The binder covers a largely helical face of a DUF4369 domain-containing protein from Mesonia. Leucine, methionine and tyrosine side chains lie among polar and charged ones on this surface, with strands along one edge.

Target sequence: MNCKLFSLIGLLSLIACQSNEYEKEDFNIKIELDTSNVVLDSITLKSAKTDTKITAKHKDNSTLFKLKDSVNDLYDFKLYTNQGVINKKIWLKGEAIVIKASLKPSTLTLDTVINSPLFYEVQDNSKTLKSLYLENDQNSKIDSFLLKKISEHLDSPISFVMADTYMYRNRENLTRLIRLRDLFNQQSSNFKNHPLQINQKLDETINQLENN

Starting binder: MKKSKEELKEIMGELLIFDRSYPVDELDNELQIKNIIKQFIKEFAKDYSEEEKKELFKDLKEVIKEFKKERKK

Predicted starting complex, target first:
């Protein structure tokens, strides 16, 4: 990356850092809202890994979260409105992002999520999976698609969600469950304590099938 | 081919697990639940009669309820 690009992107980091190879920048999540027939008071943010909720006030049609740690995780947004609480969960990889969304009394629509390739990959995966369900006799393609995506994401907690889906589909197929367990034996130990881990549930399911 | 009610219940459960973007585990908003089920029926069960769709709606609501219960563990 050349110096001109760093100058444009890292202006605030220049004040704090001189010689470190990129001081960790705050993970910025900016939410720009177009509201209709609803008043938004605040948004809370929580990642699946942490117990800490961060609350930010909504001002001038935007809300900004500055996080110290950029973490690949599932993020839970709760929008506190005059007509109730709206929840939205989004997979984010830890880049600084801008969410452009439309808010109505019981609906939040994410119009654009700038600088988040993972958001669009998740969207495409859901679309592919739905397409396969709409066709007949696509079970083999569904299971192969899930295994491929799990293998591609062993460095991310998103693999646990895809594995949960695969395990639910194959809950009576010992051979496939053992294959899934073997795949997760390749996963980094950093994720074994993640709240979304499925390793214990998978072991229990395998043990039940082996003992019946 | 018309999918059976049991197949559609399984597909709903699998999609709810896969797409954590749906706030299923904190579904206090009845309108959101209704809209999720209506869209699903529109896409996967358009060949069902209106009476069949009403029964399917009730069954899918139970699938969401069970999913919500499981997610609280």
């Amino acid at each position: 990356m050349n110096c001109k690009l760093f100058s444009l992107i890292g202006l605030l980091s220049l004040i704090a850092c001189q010689s470190n190879e990129y001081e960790k920048e705050d993970f910025n999540i900016k939410i720009e809202l177009d509201t209709s027939n609803v008043v938004l008071d605040s948004i809370t943010l929580k990642s699946a890994k942490t117990d800490t909720k961060i609350t930010a006030k909504h001002k001038d049609n935007s809300t900004l979260f500055k996080l110290k740690d950029s973490v690949n995780d599932l993020y839970d947004f709760k929008l506190y409105t005059n007509q109730g609480v709206i929840n939205k969960k989004i997979w984010l990889k830890g880049e600084a992002i801008v969410i452009k969304a439309s808010l109505k009394p019981s609906t939040l629509t994410l119009d654009t999520v700038i600088n988040s390739p993972l958001f669009y990959e998740v969207q495409d995966n859901s679309k592919t999976l739905k397409s396969l369900y709409l066709e007949n006799d696509q079970n083999s393609k569904i299971d192969s698609f899930l295994l491929k995506k799990i293998s591609e994401h062993l460095d991310s907690p998103i693999s646990f969600v895809m594995a949960d889906t695969y395990m639910y589909r194959n809950r009576e197929n010992l051979t496939r469950l053992i294959r899934l367990r073997d795949l997760f034996n390749q996963q980094s130990s950093n994720f074994k304590n993640h709240p979304l881990q499925i390793n214990q549930k998978l072991d229990e399911t395998i043990n039940q099938l082996e003992n019946n | 081919m018309k999918k059976s009610k049991e197949e559609l219940k399984e597909i709903m459960g699998e999609l709810l697990i896969f797409d954590r973007s749906y706030p299923v585990d904190e579904l206090d908003n009845e309108l959101q639940i209704k809209n999720i089920i209506k869209q699903f029926i529109k896409e996967f069960a358009k060949d069902y009669s209106e009476e069949e769709k009403k029964e399917l709606f009730k069954d899918l609501k139970e699938v969401i309820k069970e999913f919500k219960k499981e997610r609280k563990k």

All structures and outcomes here are computed predictions, not laboratory measurements. Each mutant is made from, and compared with, the best design so far. The binder has 73 residues, and every residue named with a higher number belongs to the target.

## Mutant 1: I11L/E14D

In the binder's first helix, Ile11 packs against target Tyr133. Glu14 hydrogen-bonds to that tyrosine, lies against Tyr168 and forms a salt bridge with Arg169. The mutant shows a large loss of predicted affinity, with no reliable placement on the target. Aspartate keeps the charge but may be too short to reach these partners, although reshaping position 11 could also contribute.

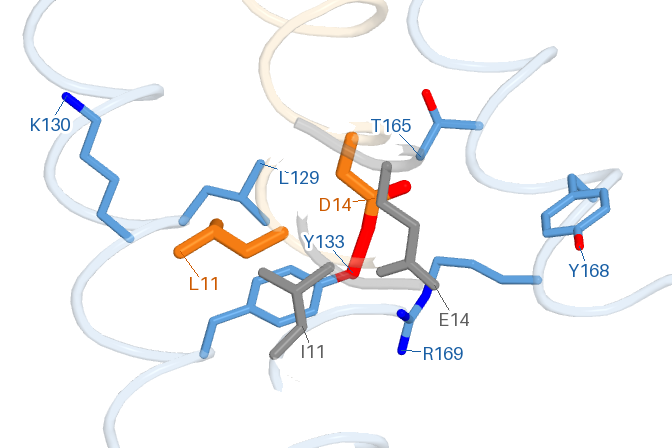
I11L/E14D near target Tyr133, Tyr168 and Arg169, with old side chains gray, new ones orange and target residues blue. Throughout, dashed lines are the polar contacts of just the one model drawn; the description keeps to bonds found in a majority of the models.

## Mutant 2: I11E/R20L

Ile11 rests on Tyr133, while Arg20, later in the same helix, touches target Leu74 and Val161 and pairs with Asp164. Predicted engagement is reduced. The binder shifts, Glu11 still meets Tyr133, and Leu20 finds no lasting partner. A carboxylate probably suits the aromatic ring poorly, but the two changes cannot be separated.

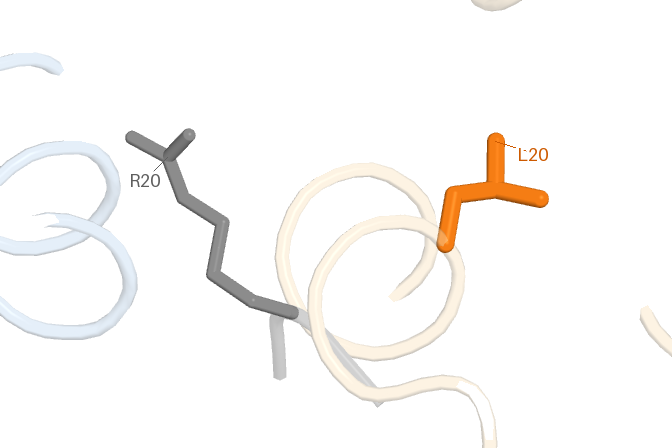
R20L, with the old binder overlaid on the new pose and no target residue near enough to draw.

## Mutant 3: F18Y/V24T

Phe18, in the first helix, sits among target Asn125, Ser126, Leu129, Leu146, Met162 and Thr165. Val24, in the following loop, has no steady contact. Engagement likely intensifies, and both changes are kept. Tyr18 retains Leu129, Leu146 and Thr165, while Thr24 remains free. The aromatic ring still suits this mostly nonpolar pocket, but the contacts do not explain the gain.

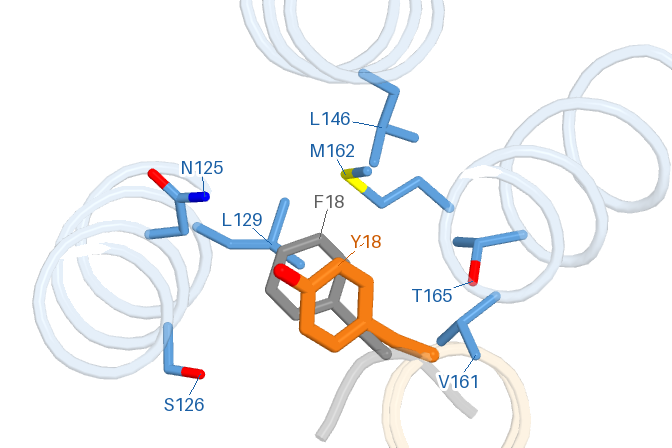
F18Y among target Leu129, Leu146, Met162 and Thr165.

## Mutant 4: M12F/D19E/L31F

Met12 and Asp19 in the first helix have no regular target partners, and Leu31 in the second starts out against Ser106. This mutant is predicted to bind better, and all three changes carry forward. Neither phenylalanine holds a target contact, but Glu19 hydrogen-bonds to Ser126 and pairs with Lys130. Its extra methylene plausibly supplies the reach. Binder Tyr22 and Pro23 also gain contacts with Leu196 and Lys89, respectively, while Arg20 loses its salt bridge, so the credit is uncertain.

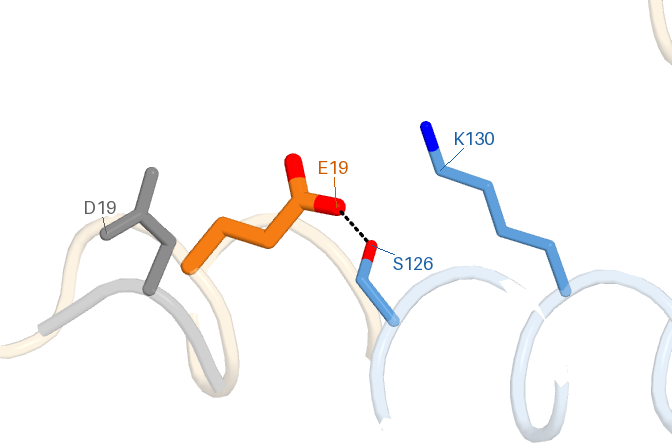
D19E beside target Ser126 and Lys130.

## Mutant 5: Y22I/F44P

Loop residue Tyr22 packs against target Leu74, Lys89 and Leu196. Phe44, in the second helix, covers Lys130, Tyr133 and Leu134. Predicted affinity falls sharply. In a shifted pose, Ile22 only grazes Lys89 and Pro44 keeps just Leu134. Removing both rings probably loosens two separate patches, and proline may distort the helix.

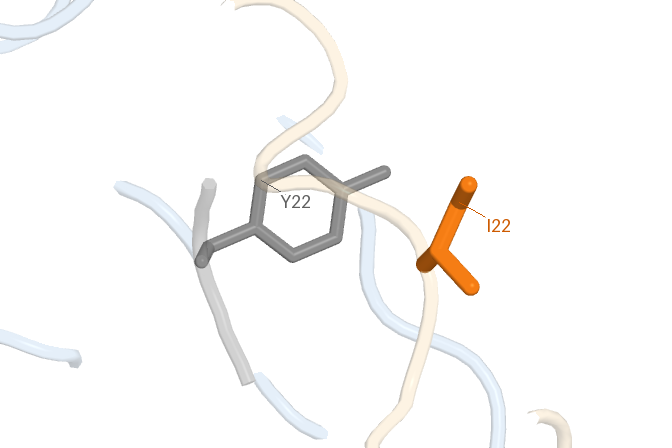
Y22I, with the old binder superimposed on the new pose and no target residue within drawing range.

## Mutant 6: I17L/Y18I/P23Y

Ile17, in the first helix, lies against target Asp164, Thr165 and Tyr168. Tyr18 occupies the pocket, and Pro23 makes a backbone hydrogen bond to Lys89. Modelled engagement is weaker than in the best design so far. Leu17 loses Asp164, Ile18 loses Leu146 and Met162, and Tyr23 has no steady partner. Isoleucine may be too short to fill the pocket, though any of these losses could matter.

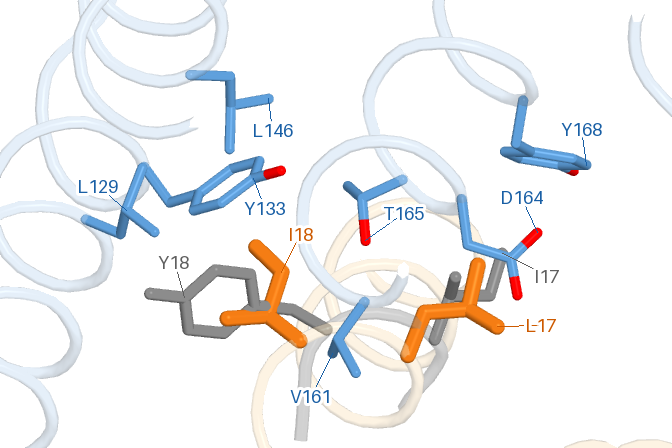
I17L/Y18I near target Leu129, Leu146, Asp164, Thr165 and Tyr168.

## Mutant 7: I11F/L15Q/Y18T

Along one face of the first helix, Ile11 touches target Tyr133, Leu15 touches Lys130 and Tyr133, and Tyr18 enters the pocket. Engagement likely fades substantially. Phe11 stays on Tyr133, but Gln15 merely brushes Lys130, and Thr18 offers only a hydrogen bond to Thr165. Polar contacts appear to be a poor substitute for the lost nonpolar packing.

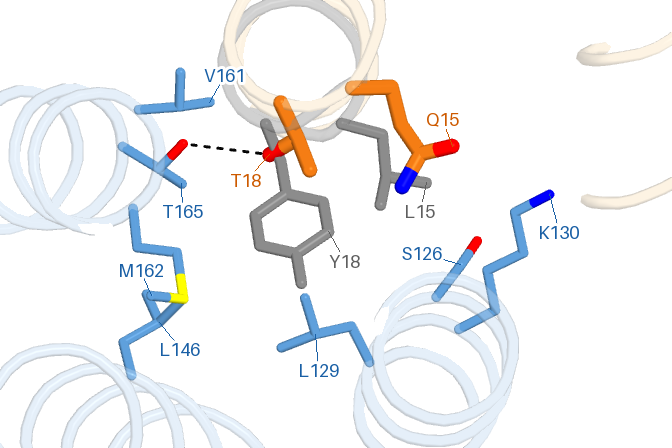
L15Q/Y18T near target Leu129, Lys130, Leu146 and Thr165.

## Mutant 8: I11W/E14N/I17Q

Ile11 and Glu14 share target Tyr133, Glu14 pairs with Arg169, and Ile17 packs against Asp164, Thr165 and Tyr168. Binding is predicted to be far worse, and no dependable pose emerges. Asparagine cannot form the salt bridge, glutamine adds polarity to a packing site, and tryptophan may crowd Tyr133. Any of these could be responsible.

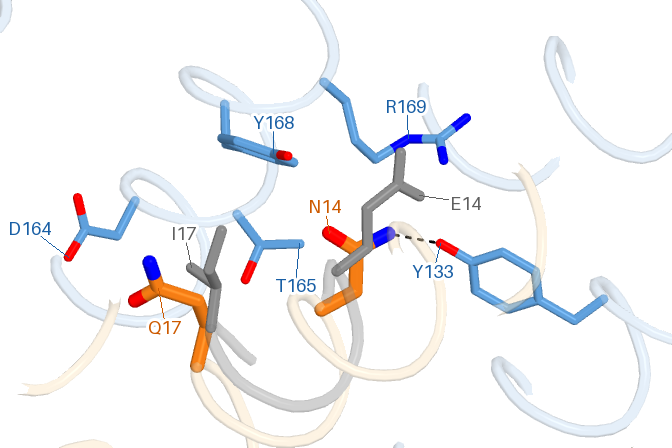
E14N/I17Q beside target Tyr133, Thr165, Tyr168 and Arg169.

## Mutant 9: L15E/F44V

Leu15 and Phe44 approach target Lys130 and Tyr133 from different helices, with Phe44 also touching Leu134. The result is a loss of predicted affinity. Glu15 forms a salt bridge with Lys130, but Glu19 loses its own, and Val44 reaches only Leu134. The mutant seems to exchange one ion pair for another while uncovering Tyr133.

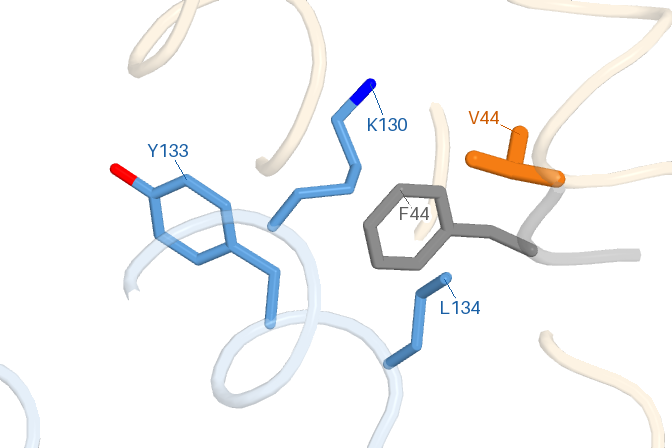
F44V near target Lys130, Tyr133 and Leu134.

## Mutant 10: E14Y/Y18V/F44W

Glu14 links target Tyr133 and Arg169, Tyr18 contacts Leu129, Leu146, Met162 and Thr165, and Phe44 spans Lys130, Tyr133 and Leu134. Computed engagement is greatly reduced. The binder moves, leaving Tyr14 without a steady partner, Val18 against Ser126 and Trp44 on Leu134 alone. Added aromatic bulk apparently cannot offset a missing salt bridge and an underfilled pocket.

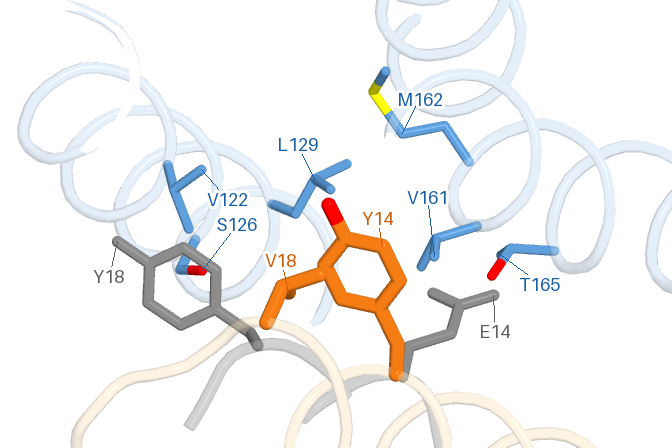
E14Y/Y18V near target Ser126, Leu129 and Thr165, with the old binder overlaid on the new pose.

## Mutant 11: Y18F/Y22L/E43V

Tyr18 sits in the pocket, Tyr22 meets target Leu74, Lys89 and Leu196, and Glu43 in the second helix pairs with Lys130. Engagement likely weakens. Phe18 keeps Leu129 and Leu146, but Leu22 moves to Val122, and Val43 exchanges the salt bridge for contact with Leu134. Pro23 also loses its bond to Lys89. With the pocket still occupied, the loop and the lost ion pair are plausible causes, though the missing hydroxyl at 18 may count too.

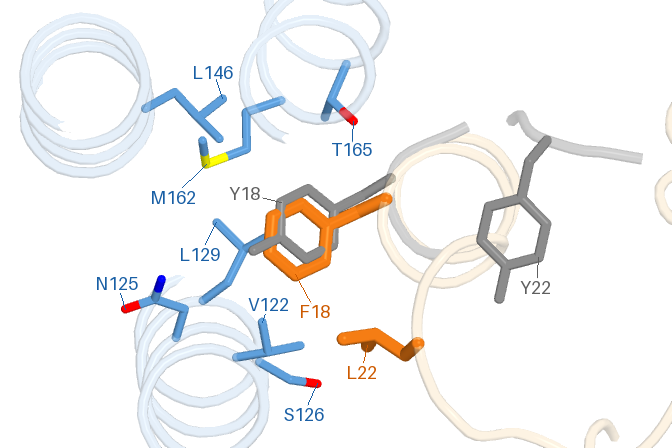
Y18F/Y22L near target Val122, Ser126, Leu129 and Leu146.

## Mutant 12: I17S/Y18F

Ile17 rests on target Asp164, Thr165 and Tyr168, next to Tyr18 in the pocket. This mutant is expected to bind much worse. Phe18 packs against Asn125, Ser126, Leu129 and Leu146, whereas Ser17 only skims Val161, Asp164 and Thr165. Because the starting design accommodates phenylalanine, lost nonpolar bulk at 17 is the likelier main cause.

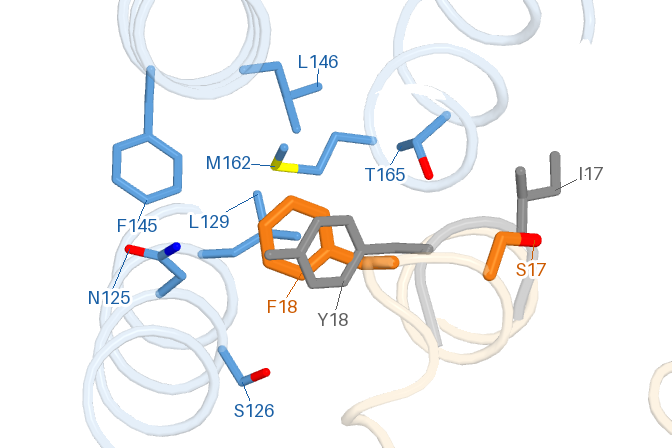
I17S/Y18F near target Asn125, Leu129, Leu146 and Thr165.

## Mutant 13: L15K/I17T

Leu15 packs against target Lys130 and Tyr133, and Ile17 against Asp164, Thr165 and Tyr168. Predicted affinity drops steeply. Lys15 keeps only Tyr133, Thr17 loses Tyr168, and Glu19 parts from both Ser126 and Lys130. The new positive charge may repel Lys130, while threonine preserves isoleucine's branching without its nonpolar reach.

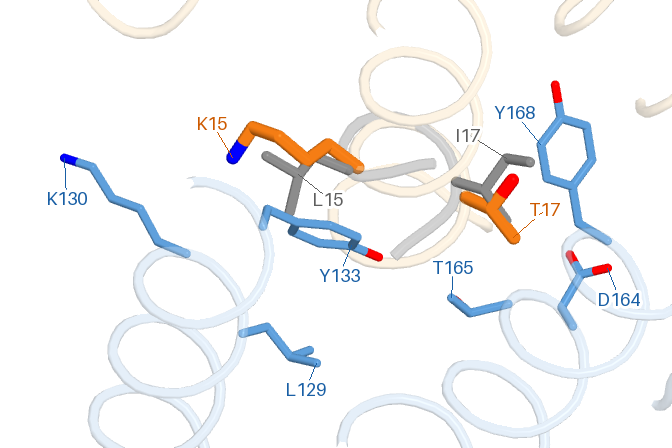
L15K/I17T near target Lys130, Tyr133, Asp164 and Tyr168.

## Mutant 14: R20Y/I37V

By this stage Arg20 has no steady target contact, and neither does Ile37 in the second helix. Predicted engagement improves, and both changes join the best design so far. Neither new side chain settles on the target. Binder Ser21 gains contact with Asp164, while Glu19 loses its salt bridge to Lys130. The contacts leave the gain unexplained, and an indirect effect on the binder's shape is possible.

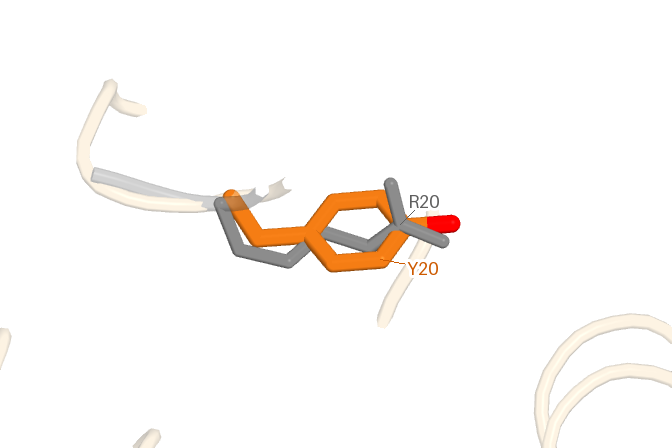
R20Y, with no target residue close enough to show.

## Mutant 15: K3E/L15Q/F44W

Lys3, in the binder's N-terminal loop, touches target Leu134 and hydrogen-bonds to Asn136. Leu15 and Phe44 both cover Lys130 and Tyr133, and they also meet Leu129 and Leu134, respectively. Engagement likely declines sharply. Trp44 keeps the old partners, but Glu3 scarcely reaches Leu134 and Gln15 disengages. As the binder shifts, Tyr18 loses Leu146 and Thr165. A polar residue at 15 again seems unfavorable, though it is not tested alone.

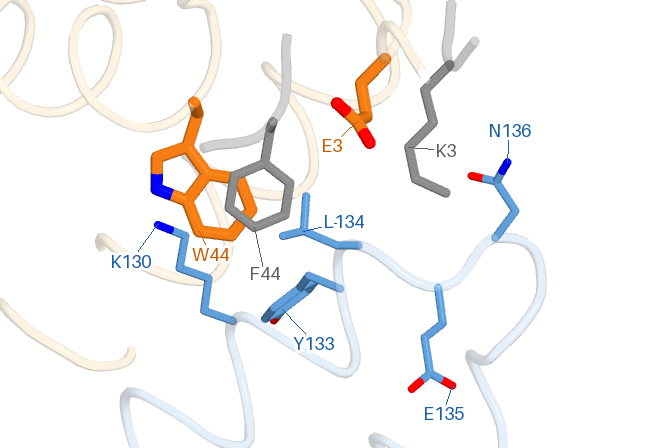
K3E/F44W near target Lys130, Tyr133, Leu134 and Asn136.

## Mutant 16: E14K/F44Y

Glu14 bonds to target Tyr133 and Arg169, and Phe44 lies across Lys130, Tyr133 and Leu134. The prediction is for far weaker binding, without a trustworthy pose. Lysine at 14 would replace attraction to Arg169 with repulsion, a likelier cause than the added hydroxyl at 44.

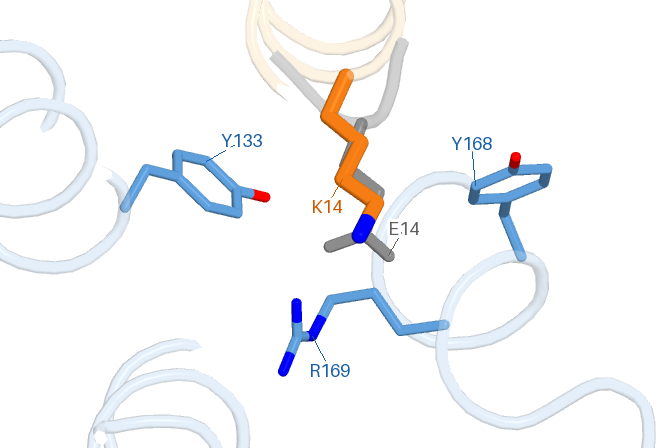
E14K beside target Tyr133, Tyr168 and Arg169.

## Mutant 17: E19I/F44I

Glu19 hydrogen-bonds to target Ser126, and Phe44 covers Lys130, Tyr133 and Leu134. The predicted loss of affinity is large. Ile19 makes only glancing contact with Ser126 and Lys130, and Ile44 retains just Leu134. Isoleucine probably lacks both the polar group suited to the first site and the breadth suited to the second.

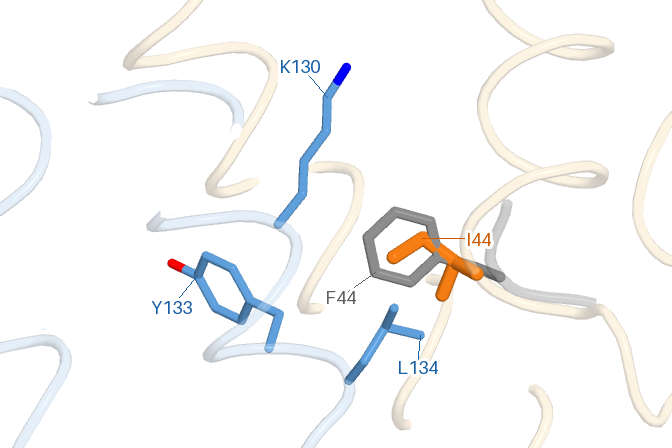
F44I near target Lys130, Tyr133 and Leu134.

## What the target asks of a binder

The best design overall is mutant 14, which carries M12F/F18Y/D19E/R20Y/V24T/L31F/I37V. It has a confidently modelled interface and is predicted to bind far better than the starting binder.

Final binder: MKKSKEELKEIFGELLIYEYSYPTDELDNEFQIKNIVKQFIKEFAKDYSEEEKKELFKDLKEVIKEFKKERKK

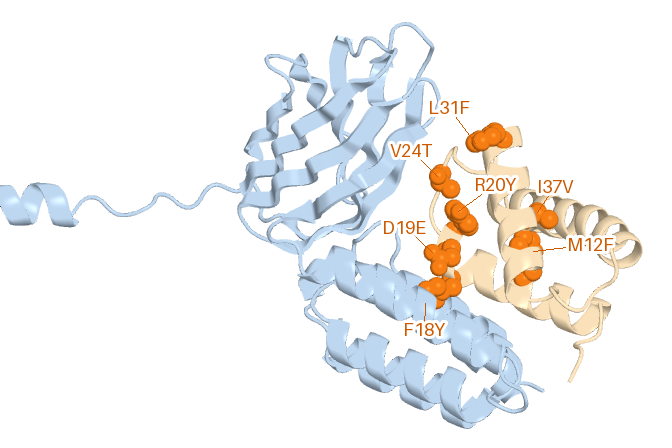
The final complex, with the target pale blue, the binder pale orange and side chains that differ from the start as orange spheres.

Every mutant combines changes, so preferences at single positions are inferences. The predictions favor a first helix with glutamate at 14 to reach target Tyr133 and Arg169, and an aromatic ring at 18, tyrosine in the best design, against Leu129, Leu146 and Thr165. Around these they favor nonpolar packing: Ile11 and Leu15 on Tyr133, and Ile17 on Asp164, Thr165 and Tyr168. Glu19 adds a hydrogen bond to Ser126.

Beyond that helix, the favored design keeps Tyr22 against Leu74, Lys89 and Leu196, with Pro23 bonding to Lys89. From the second helix, Glu43 pairs with Lys130 and Phe44 spans Lys130, Tyr133 and Leu134.

The predictions argue against shortening, neutralizing or reversing the charged side chain at 14, placing polar or charged residues at 11, 15 or 17, and giving up the rings at 18, 22 or 44.